The binder covers a patch near the C-terminus of the REP-associated tyrosine transposase from Terrimonas ferruginea, where short helices and loops present a mix of polar and aliphatic side chains. All structures and binding effects here are predictions, not measurements, and they could be mistaken.

Target: MPAIITEYPCFFTASVWKHQFLFANCQYKDIVLNSLRFLCAKQRIRLFAFVIMSNHIHLIWQILPGHSHNAVQRDFLKYTARQMQKDLTINNPLFLKKLRVGKADRKYQLWQRNPLSIELRSKHVFDQKLNYIHQNPVKAGLCSLPEQYHYSSAVFYQTGVDVFGFLTHTADW

Starting design: NAEAEREDKRYMTLFMINLRPNHAFRQAGRTAEAEAAFDRAKAILQELVRRNPSFPDRDYYDLVFRAVDRKRRAAQ

Predicted starting complex, target first:
């Protein structure tokens, strides 16, 4: 298959290195969200759903024609890692120390290797993953209703309004 | 304190609960019922703000309310 053709949305999961709670600080959630906004604005992706948890993220996104899935995914992970490490170096070097690759190595890693990416080939599977994403904060005990969690697309699906300004509803694809 | 915090969380939940039927009723063309649900959500948010103007995530709740209200007005 040509690398520039993406006919299906993908369910994507990435975890913080060593499952550290980097996103307990909402500033780092904002870095992720701003990168997703940028990718949508540049028409590299459509973003159908997201959740940013304390140590991992889930997305349902579609790579648009003219762009490689592997390249967009790599660029997203690389850019967000660079921005988060830049801030951690200045504002929280003790937390950054938890993200070291090895004890003798001053090299840092922000994301676990081998993120999960799965094509969603049917509406049923898409809806299953959509519900899974939105229920994450409820199952983690962070809120009673999915739409109460600010760093989630759940409110878009429950109210019809996109407070982020860059989401695509499933009814529109 | 813990009691006030629990009550604030109850209002926050009730606000979101009433936005679900507002959206659903509007999609079904049940305008009077949609308006009633919106009016309940509005009153709940107003009371929550009165009780605790600094309740957690207020900016998000205000943003959601304003976005729903704007969409509702545009559909009328």
């Amino acid at each position: 298959m040509p690398a520039i053709i993406t006919e299906y949305p993908c369910f994507f999961t990435a975890s913080v290195w060593k499952h550290q709670f980097l996103f307990a600080n909402c500033q780092y959630k904002d870095i992720v969200l701003n990168s997703l906004r940028f990718l949508c604005a540049k028409q590299r992706i459509r973003l159908f759903a997201f959740v940013i948890m304390s140590n991992h993220i889930h997305l349902i996104w579609q790579i648009l024609p003219g762009h490689s899935h592997n390249a967009v995914q790599r660029d997203f992970l690389k850019y967000t890692a660079r921005q988060m490490q830049k801030d951690l170096t200045i504002n929280n070097p003790l937390f950054l120390k938890k993200l070291r690759v090895g004890k003798a190595d001053r090299k840092y890693q922000l994301w676990q290797r081998n993120p999960l990416s799965i094509e969603l080939r049917s509406k049923h599977v898409f809806d299953q993953k959509l519900n899974y994403i939105h229920q994450n904060p409820v199952k983690a005990g962070l809120c009673s209703l999915p739409e109460q969690y600010h760093y989630s697309s759940a409110v878009f699906y429950q109210t019809g309004v996109d407070v982020f300004g860059f989401l695509t509803h499933t009814a529109d694809w | 304190n813990a009691e006030a915090e629990r009550e604030d969380k109850r209002y926050m939940t009730l606000f979101m609960i009433n936005l679900r039927p507002n959206h659903a009723f509007r999609q079904a063309g049940r305008t009077a019922e949609a308006e009633a649900a919106f009016d309940r959500a509005k009153a709940i948010l107003q009371e929550l703000v009165r009780r605790n103007p600094s309740f957690p995530d207020r900016d998000y709740y205000d943003l959601v309310f304003r976005a729903v209200d704007r969409k509702r007005r545009a559909a009328q």

This 76-residue minibinder meets the patch with helices 1 and 3. Edited positions are always the binder's, and residues from S144 to V163 are the target's. Each variant is built on and compared with the current lead, initially the starting design.

Take V64->M/F65->L in helix 3. The predicted verdict is a large loss. V64 rests against V155, while the longer methionine also reaches V163; position 65 has no stable contact either way. The binder shifts, trading T13's hold on L145 and Q148 for contacts elsewhere. Methionine may be too long for the original fit, though F65->L could also disturb the fold.

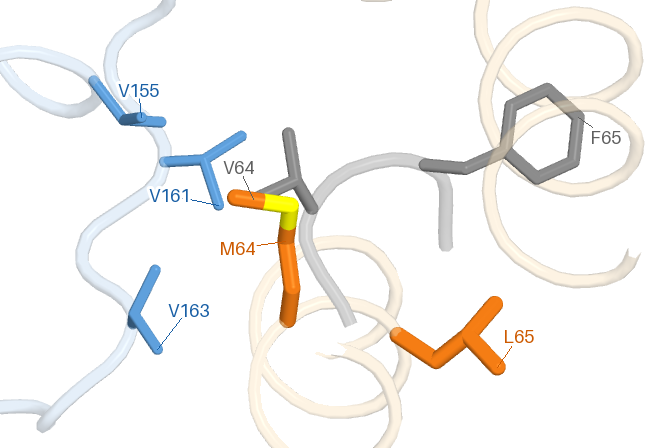
V64->M/F65->L near V155, V161 and V163, with old side chains gray, new ones orange and target residues blue. Throughout, dashed lines are the polar contacts of just the one model drawn; the text follows the consensus of the predictions, so the two can differ.

Consider M16->F/R20->A in helix 1. Predicted affinity drops. Phenylalanine keeps methionine's packing on E147 and Q148, but alanine cannot replace arginine's salt bridge to E147 or hydrogen bond to Q158. Those polar losses are the likelier cause, although I17 also leaves L145.

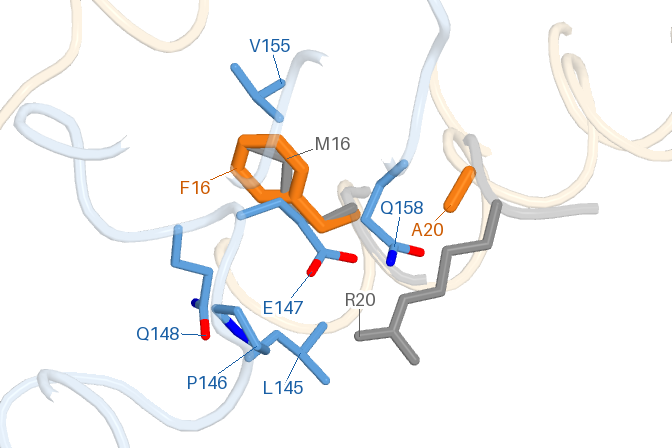
M16->F/R20->A near E147, Q148 and Q158.

According to the prediction, L63->M/A67->K binds far worse. M63 still meets V163, K67 touches both V161 and V163, and I17 loses L145. Placing a charge against two valines is plausibly costly, but losing leucine's branched shape may matter too.

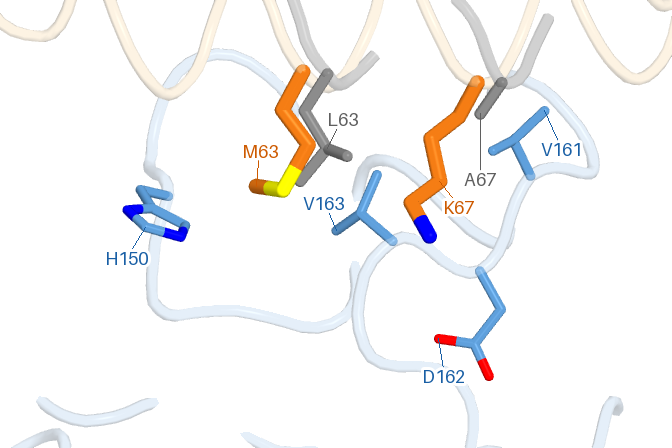
L63->M/A67->K near V161 and V163.

With R20->E/K71->Q, affinity probably sinks far below the current lead's, and no reliable binding mode emerges. Glutamate would put a negative charge where arginine pairs with E147, suggesting repulsion. In helix 3, glutamine replaces a lysine that lies along V161 and hydrogen-bonds to the G160 backbone.

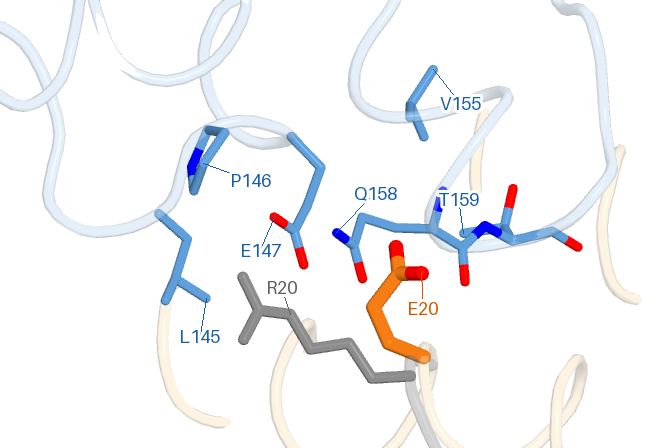
R20->E near E147 and Q158, with the variant overlaid on the earlier design's pose.

H23->S/Y60->Q is predicted to make the binder much worse at holding the target, leaving its placement uncertain. Two rings go at once: H23 sits against Q158 and T159, while Y60 covers Q148, Y149 and H150. Both also hydrogen-bond to the target's backbone, and either loss could matter.

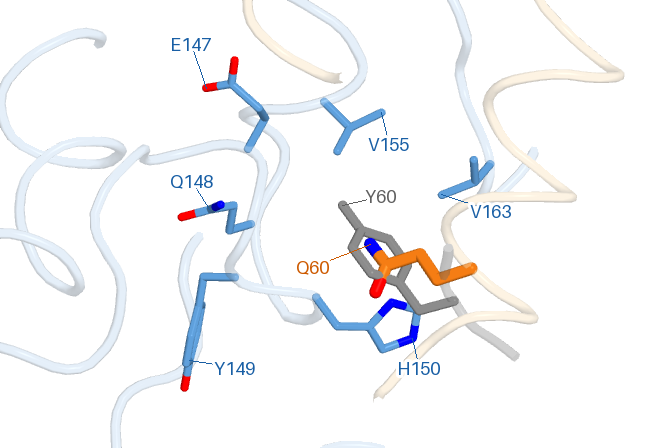
Y60->Q near E147, Q148, Y149 and H150.

The A67->G/K71->H variant is expected to associate about as readily as the current lead, which stays. Glycine only grazes V161, and histidine keeps lysine's contact with that valine but drops the bond to G160. Apparently that bond is dispensable here.

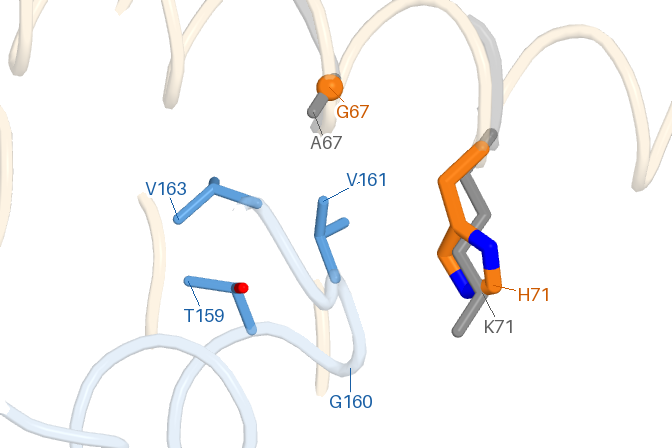
A67->G/K71->H near G160 and V161.

For T13->R/Y60->H, the predicted verdict is a gain, making this the current lead. Position 13 stays against L145 but switches its hydrogen bond from Q148 to S144. H60 retains tyrosine's bond to the E147 backbone and its packing on Q148 and H150, gives up Y149, and adds a hydrogen bond to H150. Histidine's compact polar ring seems suited to this spot, but the edits' contributions cannot be separated.

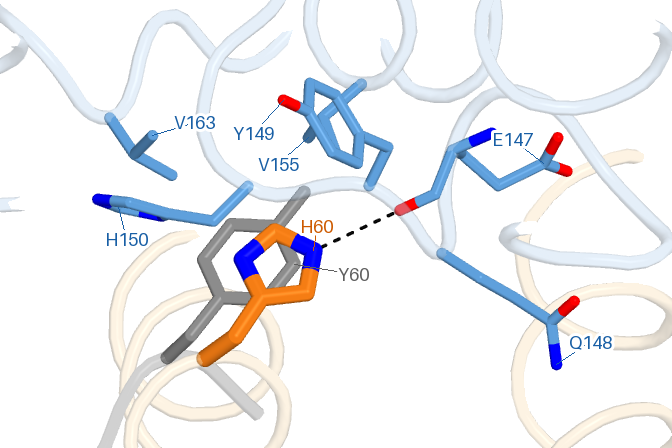
Y60->H near E147, Q148, Y149 and H150.

Consider P21->K/S54->D, in helix 1 and a loop respectively. Predicted affinity rises, and both edits join the current lead. Neither position has a lasting target contact before or after, so direct interactions offer no explanation. Removing a proline may steady helix 1, where neighboring R20 now packs against E147 and I17 eases away from L145.

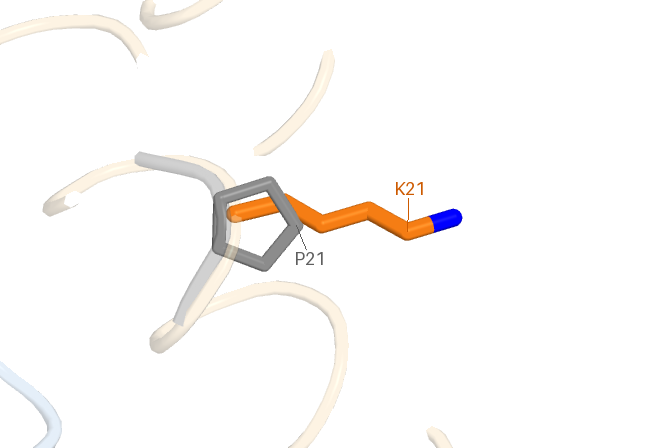
P21->K, with no target residue close enough to draw.

According to the prediction, M12->A/V68->I binds much like the current lead and is not kept. Position 12 only brushes Q148 with either side chain. Isoleucine preserves valine's contact with V161 and extends to T159, so there appears to be room for an extra carbon, without clear benefit.

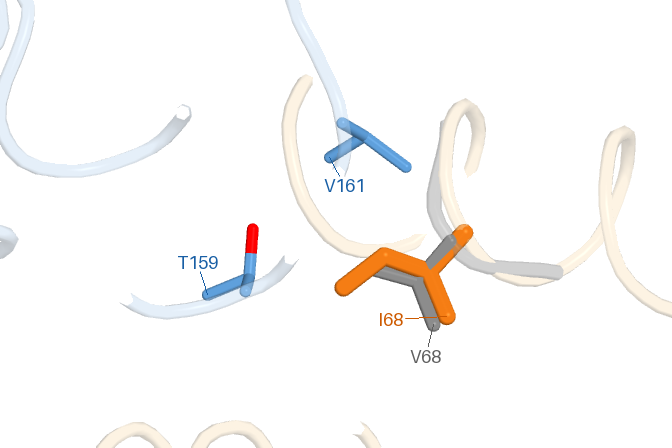
V68->I near T159 and V161.

With R13->E/A28->L, affinity probably stays level, and the current lead stands. Glutamate, like arginine, hydrogen-bonds to S144 and lies against L145, while position 28 in helix 1 remains off the interface. Both target partners are uncharged, which may be why reversing the charge matters little.

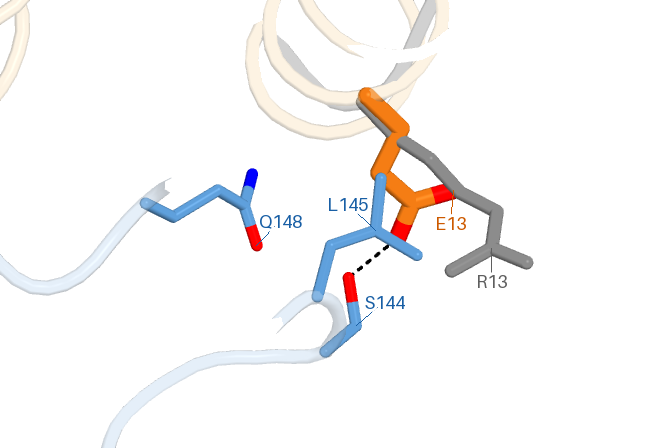
R13->E near S144 and L145.

M12->F/Y61->T is predicted to weaken the binder's hold sharply. Phenylalanine gains packing on L145, E147 and Q148, but threonine loses the hydrogen bond that Y61, in helix 3, makes to Q148 in the current lead. M16 also leaves Q148, and R20 loses its bond to Q158. The new ring may crowd its neighbors, or tyrosine's reach may be needed.

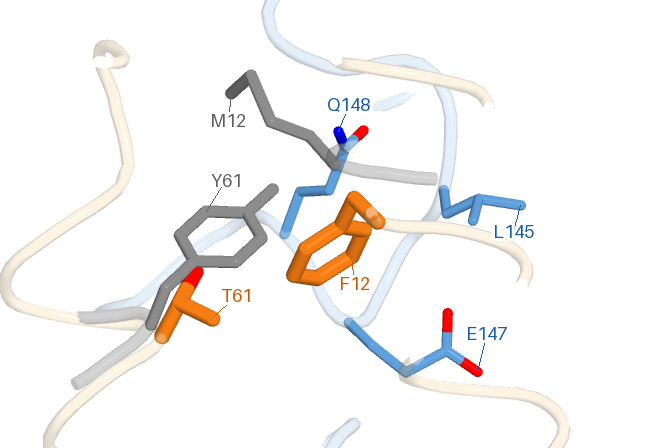
M12->F/Y61->T near L145, E147 and Q148.

The I17->E/H23->S variant is expected to associate less readily. Position 17 in helix 1 hardly reaches L145 either way. Serine hydrogen-bonds to the T159 backbone, but covers only that residue where histidine spans Q158, T159 and G160. The shrunken contact is a reasonable suspect, though I17->E may contribute.

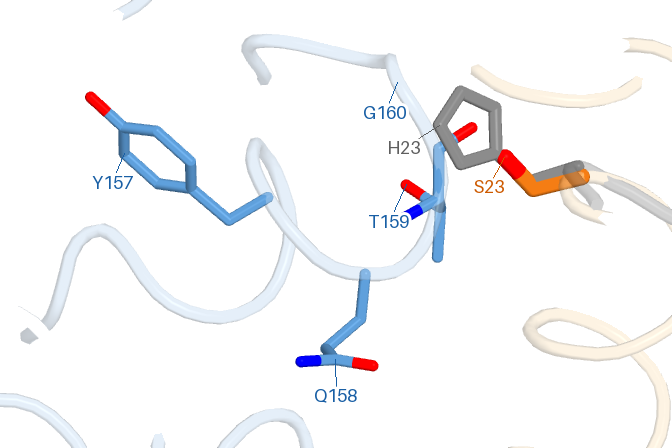
H23->S near Q158, T159 and G160.

For V64->A/K71->Y, the predicted verdict is a heavy loss, with no dependable docking. Alanine offers less surface to V155, and tyrosine replaces the lysine beside G160 and V161. Since histidine was tolerated at 71, I lean toward underfilling at 64, but tyrosine could simply be too big.

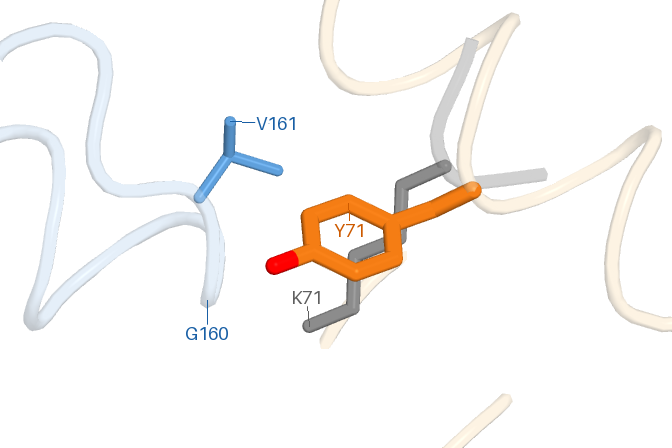
K71->Y near G160 and V161.

Consider Y61->W/L63->K. Predicted affinity falls steeply. Tryptophan trades tyrosine's hydrogen bond for packing on E147, Q148 and V155, while lysine nearly loses leucine's contact with V163. H60 also lets go of Q148 and the E147 backbone. The bulkier ring may displace it, and a charged side chain is a poor match for valine.

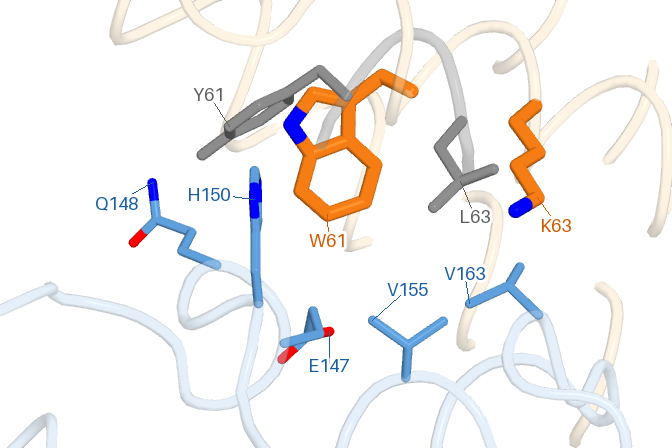
Y61->W/L63->K near E147, Q148, V155 and V163.

According to the prediction, R13->I/H60->Y binds about as well as the current lead, which remains in place. Isoleucine packs on S144 and L145 without a hydrogen bond. Tyrosine keeps the E147 backbone bond and regains Y149, but loses the bond to H150. Unless the edits offset each other, neither lost bond is essential, which cautions against crediting the earlier gain to them.

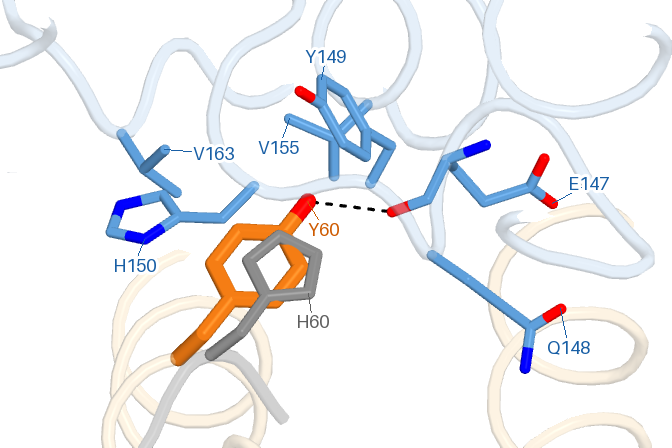
H60->Y near E147, Q148, Y149 and H150.

With H60->N/Y61->N, affinity probably sinks a long way, and the complex cannot be modelled with confidence. The original rings bond to the E147 backbone, H150 and Q148. Asparagine can hydrogen-bond too, so the missing ingredient may be their reach and flat packing surface.

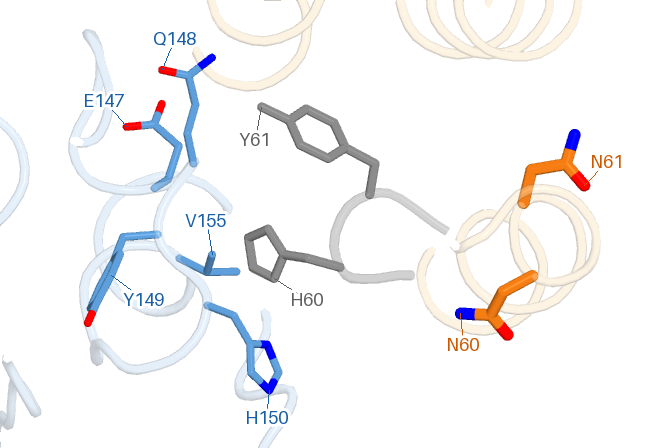
H60->N/Y61->N near E147, Q148 and H150, with the variant overlaid on the earlier design's pose.

V64->Y/V68->S is predicted to make the binder far worse at holding the target, again without a trustworthy pose. Tyrosine may overfill the space against V155, while serine removes a hydrophobic partner for V161. Either could unseat helix 3.

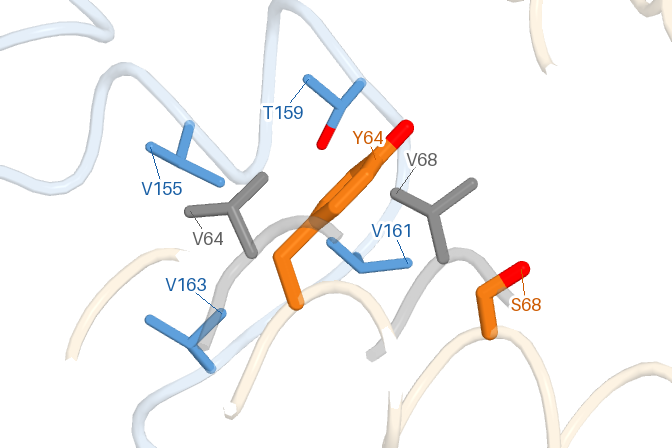
V64->Y/V68->S near V155 and V161, with the variant overlaid on the earlier design's pose.

The M16->N/L63->Y variant is expected to associate much less readily. Asparagine retains methionine's contact with E147 but loses Q148. Tyrosine still touches V163, yet H60 loses both hydrogen bonds and its packing on Q148. Extra bulk at 63 may push helix 3 out of place, although the shorter side chain at 16 could share the blame.

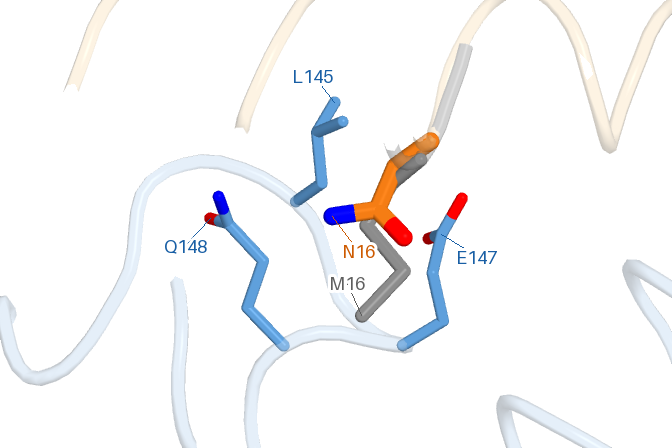
M16->N near L145, E147 and Q148.

The best design therefore carries T13->R/Y60->H and P21->K/S54->D. It is predicted to bind far better than the start, with a confidently modelled interface.

Final design: NAEAEREDKRYMRLFMINLRKNHAFRQAGRTAEAEAAFDRAKAILQELVRRNPDFPDRDHYDLVFRAVDRKRRAAQ

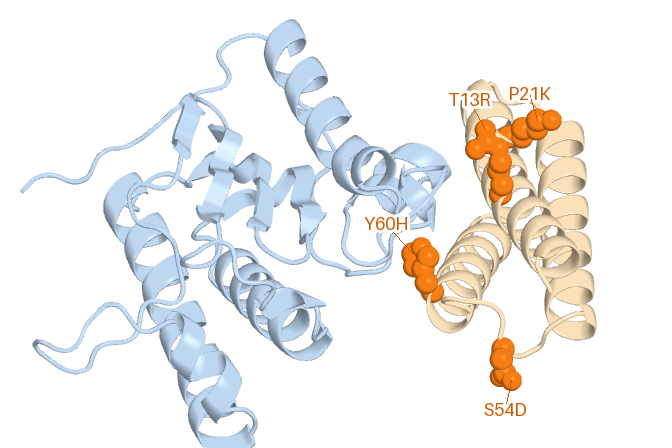
The final complex, with the target pale blue, the binder pale orange and side chains that differ from the start as orange spheres.

Because the edits come in pairs, preferences at single positions remain inferences. On the polar side of this target, the predictions favor arginine at binder position 20 for E147 and Q158, a long nonpolar side chain such as M16 across E147 and Q148, and histidine at 23 over Q158 to G160. They favor histidine or tyrosine at 60, bonded to the E147 backbone, and tyrosine at 61 reaching Q148. Helix 1 may also benefit from having no proline at 21.

Against the target's valines, the predictions favor closely fitted aliphatic side chains: L63 on V163, V64 on V155, and valine or isoleucine at 68 on V161, with a small residue at 67. Position 13 accepts varied chemistry, and 71 accepts lysine or histidine. They argue against resizing 63 or 64, putting lysine at 63 or 67, removing or reversing the charge at 20, and replacing the rings at 23, 60 or 61 with smaller polar side chains.